Substitutions in a minibinder against a DUF1292 protein

The target is a small, acidic DUF1292 domain-containing protein from Paenibacillaceae. Its binding site takes in the face of a β-sheet, the strand at that sheet's edge, and the neighboring helices, which are rich in aspartate and glutamate.

Target sequence: MSVSITEAAMRRDAEGNYVGRTVFTLEGHAAHYEITFFSKKGKEWDYSLSFAGESGNEEQILELDAKLEEDDELFDRLLDAALDAEESDS

Starting binder, 70 residues: QKKIEIKHIKISKAKDYLSQLLKEVKNEDDDDDNDIFILMISFHLEKLEKREDEDEEFYFIFNLKSRKKN

A model of the two together, with the target as the first chain:
């Protein structure tokens, strides 16, 4: 499954929480996706998944949600893109 | 683990839902687990506030899933 990252960002809020996001596409999927990352200390990450703009195929986003739970390489790639964006933002 | 699915409703309705949910969670503020949930709701609400197509249908899956980055 080929992943193409179109946007990435990571910010710290006033309390020091991490709030990140990665916008991406998947080969064979109709929609752009957005995954949003949240962490207090940068060690454990909570996330949410949505369409980035127009709603796409429901079955495809549910498939992606299940894959994110089991595919650590996909998760880490999306998270690393957001983390790398913070380091470049100076 | 909390899961929110919002699908096939107008963005304006989703804003109303998230605004109400945020108020309810803040009233139940009893530990750190709610802090991350509040942050996630607030982030998504802020994004919806920037949308210009309020009549467009909207879908996302909202989960609290934790992974350690090593």
């Amino acid at each position: 499954m080929s992943v193409s990252i179109t946007e990435a960002a990571m910010r710290r809020d006033a309390e020091g929480n991490y709030v990140g996001r990665t916008v991406f596409t998947l080969e064979g999927h109709a929609a752009h996706y957005e995954i949003t990352f949240f962490s207090k200390k940068g060690k454990e990450w909570d996330y949410s998944l949505s369409f980035a703009g127009e709603s796409g195929n429901e079955e495809q986003i549910l498939e992606l949600d299940a894959k994110l739970e089991e595919d650590d390489e996909l998760f880490d790639r999306l998270l690393d893109a957001a983390l790398d964006a913070e380091e470049s933002d100076s | 683990q909390k899961k929110i699915e919002i699908k096939h409703i107008k963005i304006s309705k989703a804003k109303d839902y998230l605004s109400q949910l945020l108020k309810e969670v803040k009233n139940e503020d009893d530990d750190d687990d709610n802090d991350i949930f509040i942050l996630m709701i607030s982030f998504h609400l802020e994004k919806l506030e920037k949308r210009e197509d309020e009549d467009e249908e909207f879908y996302f899956i909202f989960n609290l899933k934790s992974r350690k980055k090593n």

All structures and binding changes here are computed predictions, not measurements. The binder lays its second helix over target V19, T36 and F38, while its second and third strands pair with the target's edge strand at L49 and W45. Each variant carries substitutions in the binder and is compared with the reference, the best design so far. Substitutions carry forward only when their variant becomes the reference.

The first variant combines F43→Y and K68→E. Binder F43 rests on target V19, T36 and F38, while K68 grazes target K43 and E44. Scoring the pair suggests essentially unchanged binding, so the reference stays. Tyrosine keeps the ring's contacts, and E68 sits near the like charge of target E44 with no evident net cost.

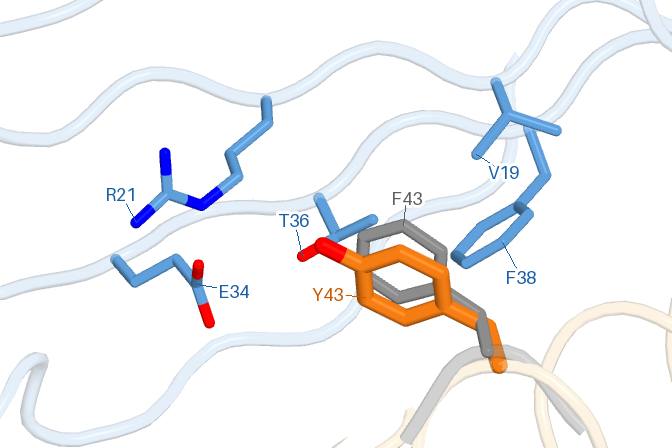
F43→Y near target V19, T36 and F38, with the old side chain gray, the new one orange and target residues blue. Each close-up shows one of several predicted models, with close polar atoms joined by dashes; the text counts only contacts that most of the models share.

D32→N alters a helix residue that brushes target K40, and F62→I a strand residue lying on target S48. With both in place, binding is expected to stay about level with the reference. N32 has no steady partner, while I62 still covers target S48, a contact that apparently needs no aromatic ring.

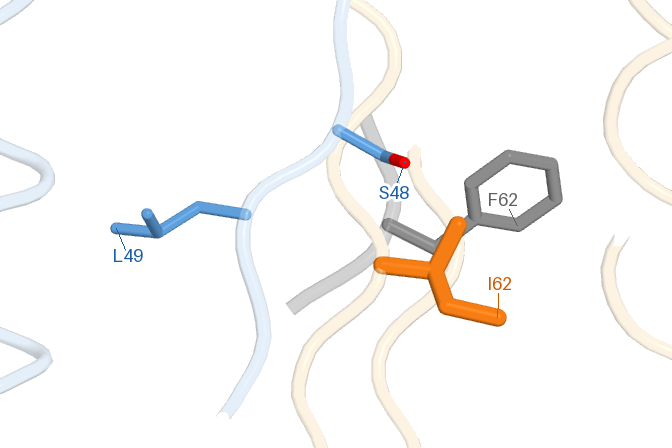
F62→I beside target S48 and L49.

K47→V and K65→L replace lysines that form salt bridges, the first from the helix to target E34, the second from a loop to target D65 and E69. Swap them in and the design is predicted to bind more strongly, becoming the reference. V47 makes no steady contact. L65 lies against target Y47 and E69, as the lysine did, and adds a backbone hydrogen bond to target D46. Binder K3 now pairs with target E69, and binder H8 bonds to target E58. These gains may outweigh the lost bridges, though neither substitution can be credited alone.

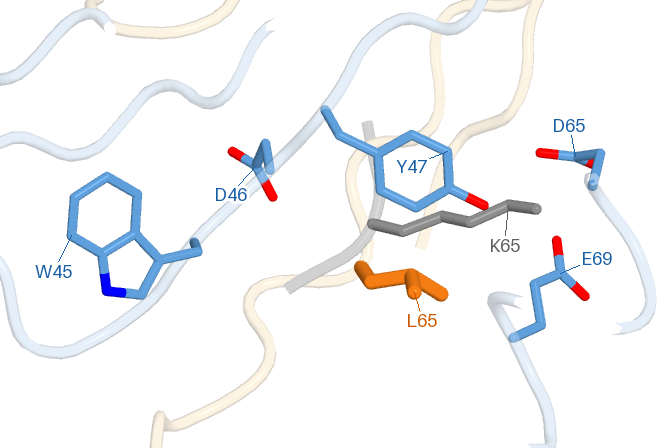
K65→L among target D46, Y47, D65 and E69.

D35→K and R67→E each reverse a charge. Binder D35 pairs with target K40. R67, in the third strand, bonds to the backbones of target W45, L68 and E69, lies on target F75 and bridges to target D72. Scoring suggests much poorer binding. K35 hardly reaches its former partner, and E67 loses the arginine's network and lands near target E44. Charge repulsion plausibly contributes at both sites.

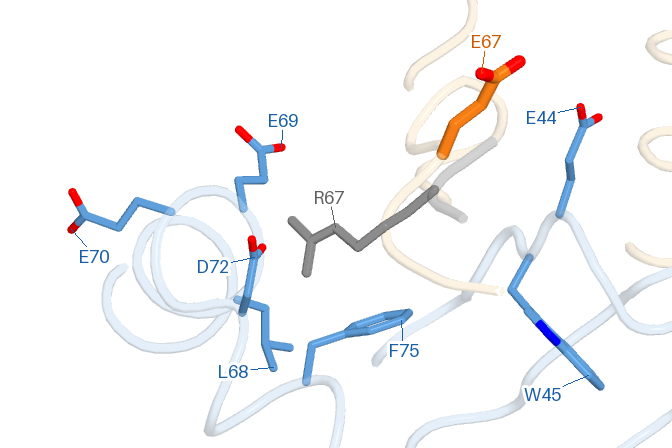
R67→E with target E44, W45, D72 and F75.

V47→K, Y59→F and L65→K restore the lysines and remove a hydroxyl from a loop ring touching target F51, E58 and I61. Binding of this variant is expected to decrease. F59 keeps that packing but loses a backbone bond to target S50. K47 regains its salt bridge, whereas K65 has neither its original bridges nor the bond to target D46, which may account for part of the loss.

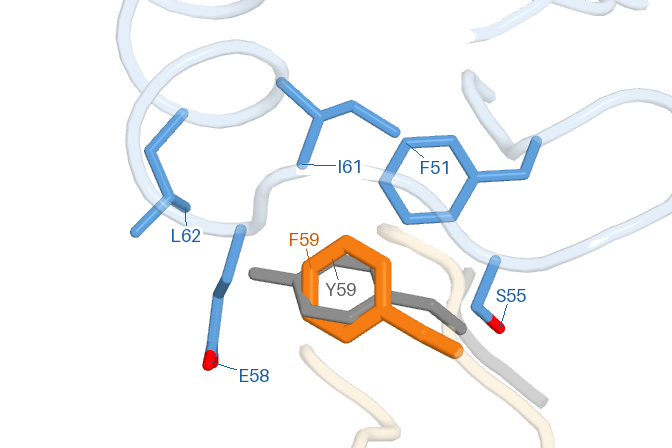
Y59→F against target F51, E58 and I61.

The next variant carries H8→Y, I36→N, F60→M and I61→V. Binder H8 bonds to target E58, and I36, on the helix, contacts target S39, K40 and D46. In the second strand, F60 skims target L49 and S50, and I61 sits against target L49 and D65. These swaps give a far weaker predicted binder. Y8 and M60 find new contacts, but N36 retains only target D46, and V61 stops packing against target L49 despite keeping its backbone bond. Lost isoleucine packing is a likely cause.

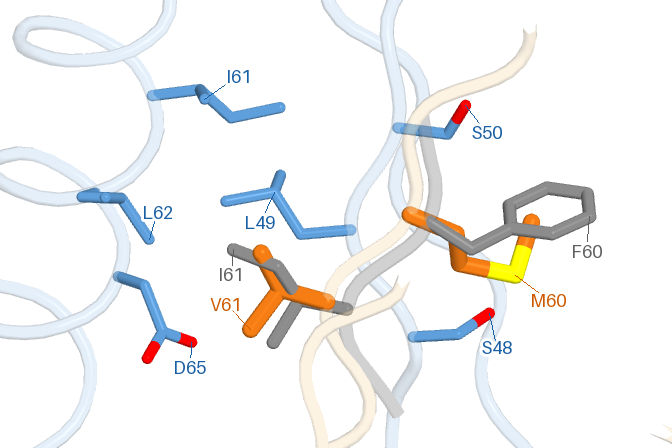
I61→V and F60→M near target S48, L49, S50 and D65.

F62→L, R67→L and N70→I change the ring on target S48, the arginine reaching target D72 and F75, and a terminal residue close to target D76. Scoring points to much poorer binding. All the new side chains make only glancing contact. Leucine cannot reproduce arginine's polar bonds, and backbone pairing with target W45 at position 67 also goes, suggesting that hydrophobicity is no substitute there.

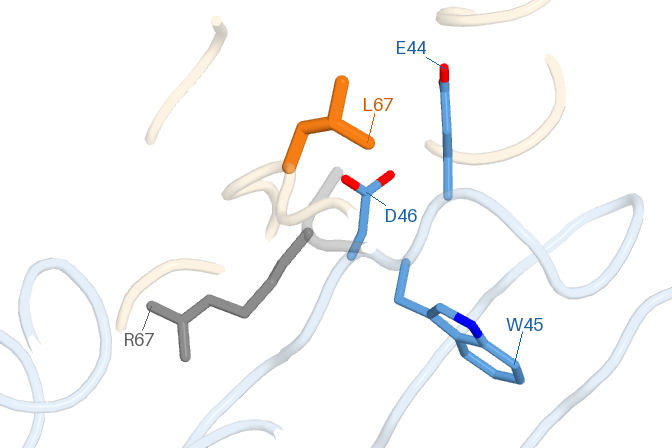
R67→L near target E44, W45 and D46, with the old binder laid onto the new pose.

L39→F and F43→Y lie a helical turn apart, where L39 touches target N17 and F38 and F43 covers target V19, T36 and F38. Together they are expected to reduce binding sharply. F39 takes up target V19 and F38, leaving Y43 only target T36, and backbone bonds from binder L65 and S66 disappear. Since tyrosine was tolerated earlier, the added ring at 39 probably crowds the patch.

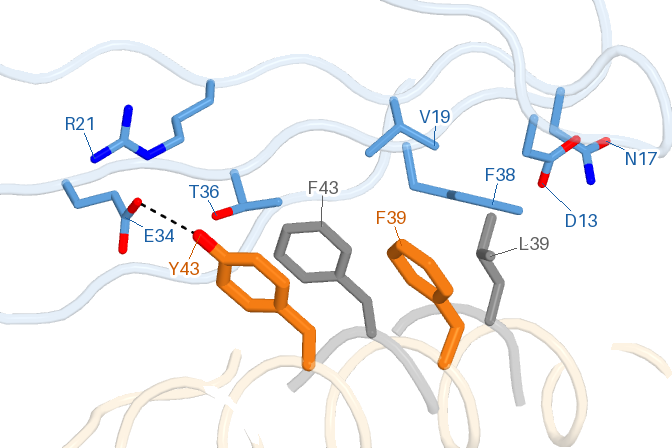
F43→Y and L39→F over target N17, V19, T36 and F38.

I36→T and L65→M alter the helix contact with target S39, K40 and D46 and the loop contact with target D46, Y47 and E69. Swap them in and the modelled binder ends up weaker. T36 keeps its neighbors and hydrogen-bonds to target D46, but M65 retains only target E69, and binder S66 unpairs from target W45. The new bond seems not to repay the looser strand.

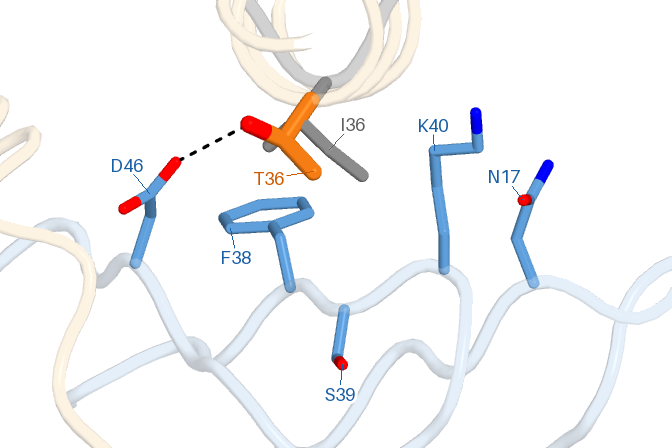
I36→T beside target S39, K40 and D46.

K13→E, away from the interface, comes with F43→Y over target V19, L64→F at target D46, and L65→K at target Y47 and E69. Scoring suggests poorer binding. Y43 trades target V19 for a bond to target E34, and F64 moves to target S48. K65 gains salt bridges and backbone pairing with target Y47, but binder K3 loses its bridge to target D65. The contacts single out no cause.

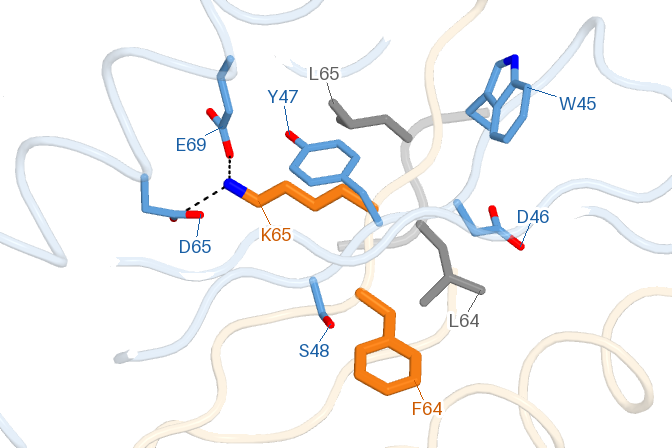
L65→K and L64→F near target D46, Y47, S48, D65 and E69.

H8→R, Y59→Q and K68→H replace the histidine bonded to target E58, the ring against target F51, E58 and I61, and the lysine skirting target K43 and E44. Binding is expected to fall far below the reference. The variant cannot be placed reliably on the target, so its contacts are unknown, and loss of the aromatic ring is only a possible explanation.

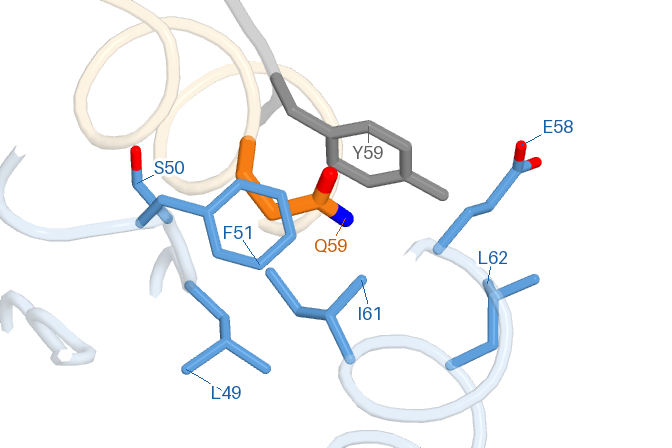
Y59→Q near target F51, E58 and I61, with the variant laid onto the earlier design's pose.

H8→Q, I36→Q, F60→N and L64→F change residues lying at target E58, K40, S50 and D46, respectively. The exchange leaves a much weaker predicted binder. Q36 forms hydrogen bonds to target F38, K40, E44 and D46, and N60 to target S55, but Q8 loses contact and the whole binder shifts. Added polar bonds may be worth little if they displace the rest of the interface.

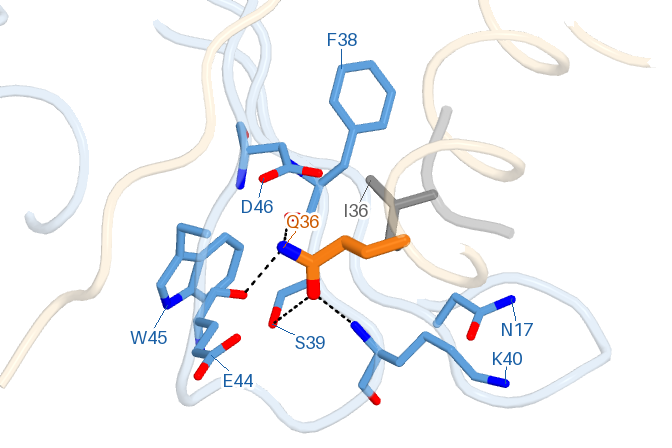
I36→Q among target F38, K40, E44 and D46.

H8→R and R67→Q revisit the bond to target E58 and the network around target D72. Scoring indicates far poorer binding. R8 finds no steady partner, and binder K7 loses its bridge to target E58. Q67 keeps target W45 and F75 but lacks the salt bridge and the bonds to target L68 and E69. Arginine's charge and reach at 67 probably matter, although position 8 may share the blame.

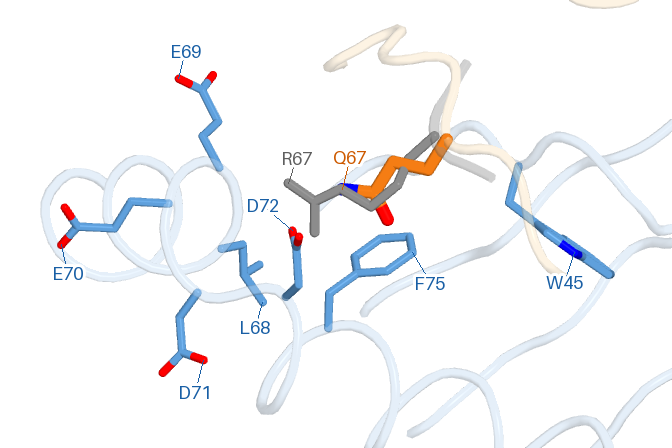
R67→Q with target W45, L68, E69, D72 and F75.

I11→L changes a first-helix residue with no steady target contact, and Y59→F the ring on target F51, E58 and I61. Binding is expected to increase, and this variant becomes the reference. L11 stays off the target, while F59 keeps the backbone bond to target S50 and also reaches target L62. A less polar ring may suit this patch, but its earlier appearance alongside K47 and K65 lacked those contacts, so context or L11 may matter.

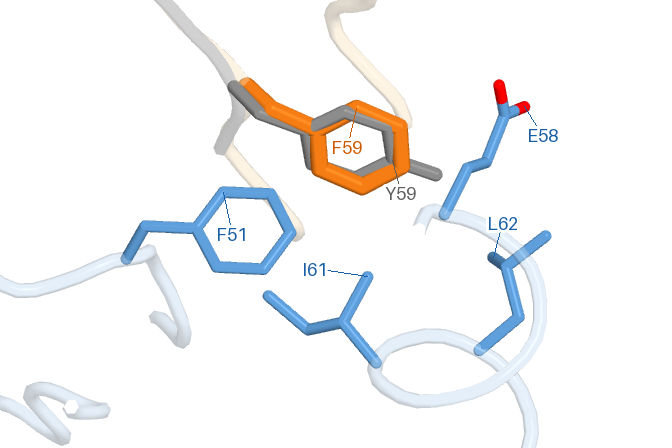
Y59→F against target F51, E58, I61 and L62.

H8→P and I9→M alter a loop where H8 bonds to target E58 and I9 has no steady partner. They come with F43→Y over target V19, T36 and F38. Swap these in and the predicted binder is stronger, giving a new reference. P8 only grazes target E58, M9 stays clear, Y43 keeps the ring's contacts, and binder M40 gains target Y47. The contacts explain little, though proline may stiffen the loop.

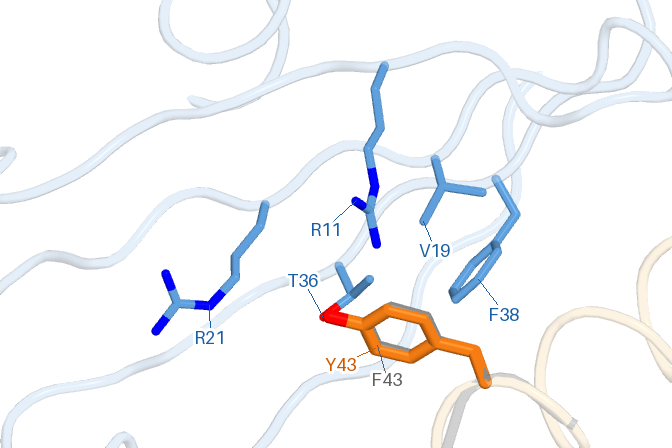
F43→Y over target V19, T36 and F38.

K3→H and K69→I remove lysines near the chain ends. K3 bridges to target D65 and E69, while K69 bridges to target D80 and lies along target L79 and L83. Scoring suggests little change in binding, so the reference stands. H3 hydrogen-bonds to target D65, and I69 keeps its backbone bond to target K43 while touching target W45 and L79. These contacts may offset the lost charge pairs.

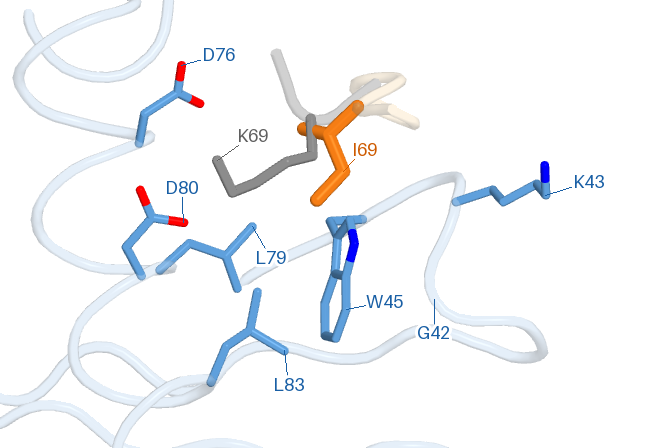
K69→I near target K43, W45, L79 and D80.

Another variant joins E5→I, Q20→K, E46→S and K68→E. Binder E5 lies near the like charge of target E58, Q20 and E46 have no steady target contacts, and K68 brushes target K43 and E44. Binding is expected to rise, and the variant becomes the reference. I5 lightly touches target L62, K20 and S46 stay clear, and E68 bridges to target K43. E68 brought no evident gain in the first variant, so relief of repulsion at position 5 may contribute as well.

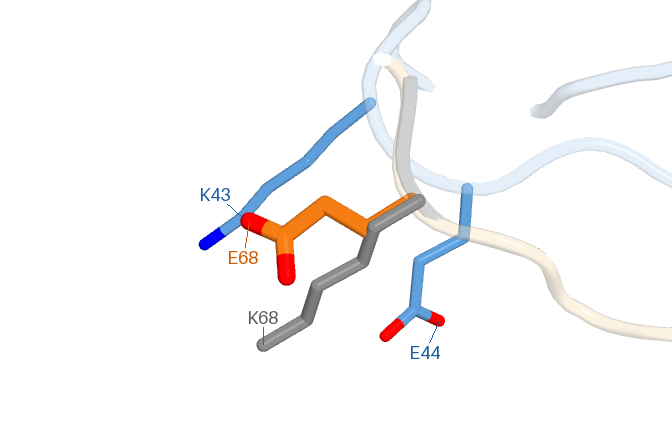
K68→E beside target K43 and E44.

P8→K, F60→T, L65→N and K69→D replace residues meeting target E58, S50, D46 and D80, respectively. With these swaps, the binder is predicted to be weaker. T60 and N65 form hydrogen bonds to target S50 and E69, but D69 faces the acidic target D76 and D80, and binder S66 unpairs from target W45. Repulsion in place of a salt bridge is a likely contributor.

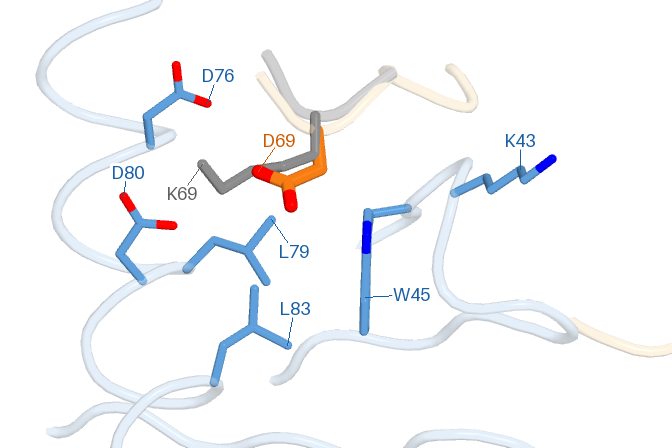
K69→D near target D76, L79 and D80.

The best design overall carries E5→I, H8→P, I9→M, I11→L, Q20→K, F43→Y, E46→S, K47→V, Y59→F, K65→L and K68→E. Its interface is modelled with confidence, and it is predicted to bind far better than the starting design.

Final binder: QKKIIIKPMKLSKAKDYLSKLLKEVKNEDDDDDNDIFILMISYHLSVLEKREDEDEEFFFIFNLLSREKN

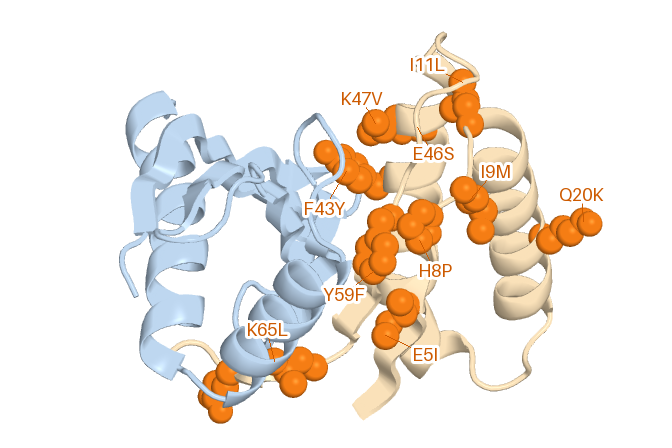
The final complex, with the target pale blue, the binder pale orange and side chains that differ from the start as orange spheres.

Against this target, the predictions favor a hydrophobic helix face over target V19 and F38, built from binder I36, L39, M40 and either phenylalanine or tyrosine at 43. Along the sheet edge, they favor continuous backbone pairing, with an aromatic ring at binder position 59, isoleucine at 61 and leucine at 64 and 65. Toward the acidic helices, they favor arginine at binder position 67, since every variant lacking it has far weaker predicted binding. Binder positions 3, 62 and 69 appear more tolerant.

Because the substitutions come in groups, these preferences are inferences. Within that limit, the predictions favor binders that avoid a polar residue at 36, extra bulk at 39, loss of the ring at 59 and an acidic side chain at 67 or 69, and that do not gain side-chain hydrogen bonds at the expense of packing or strand pairing.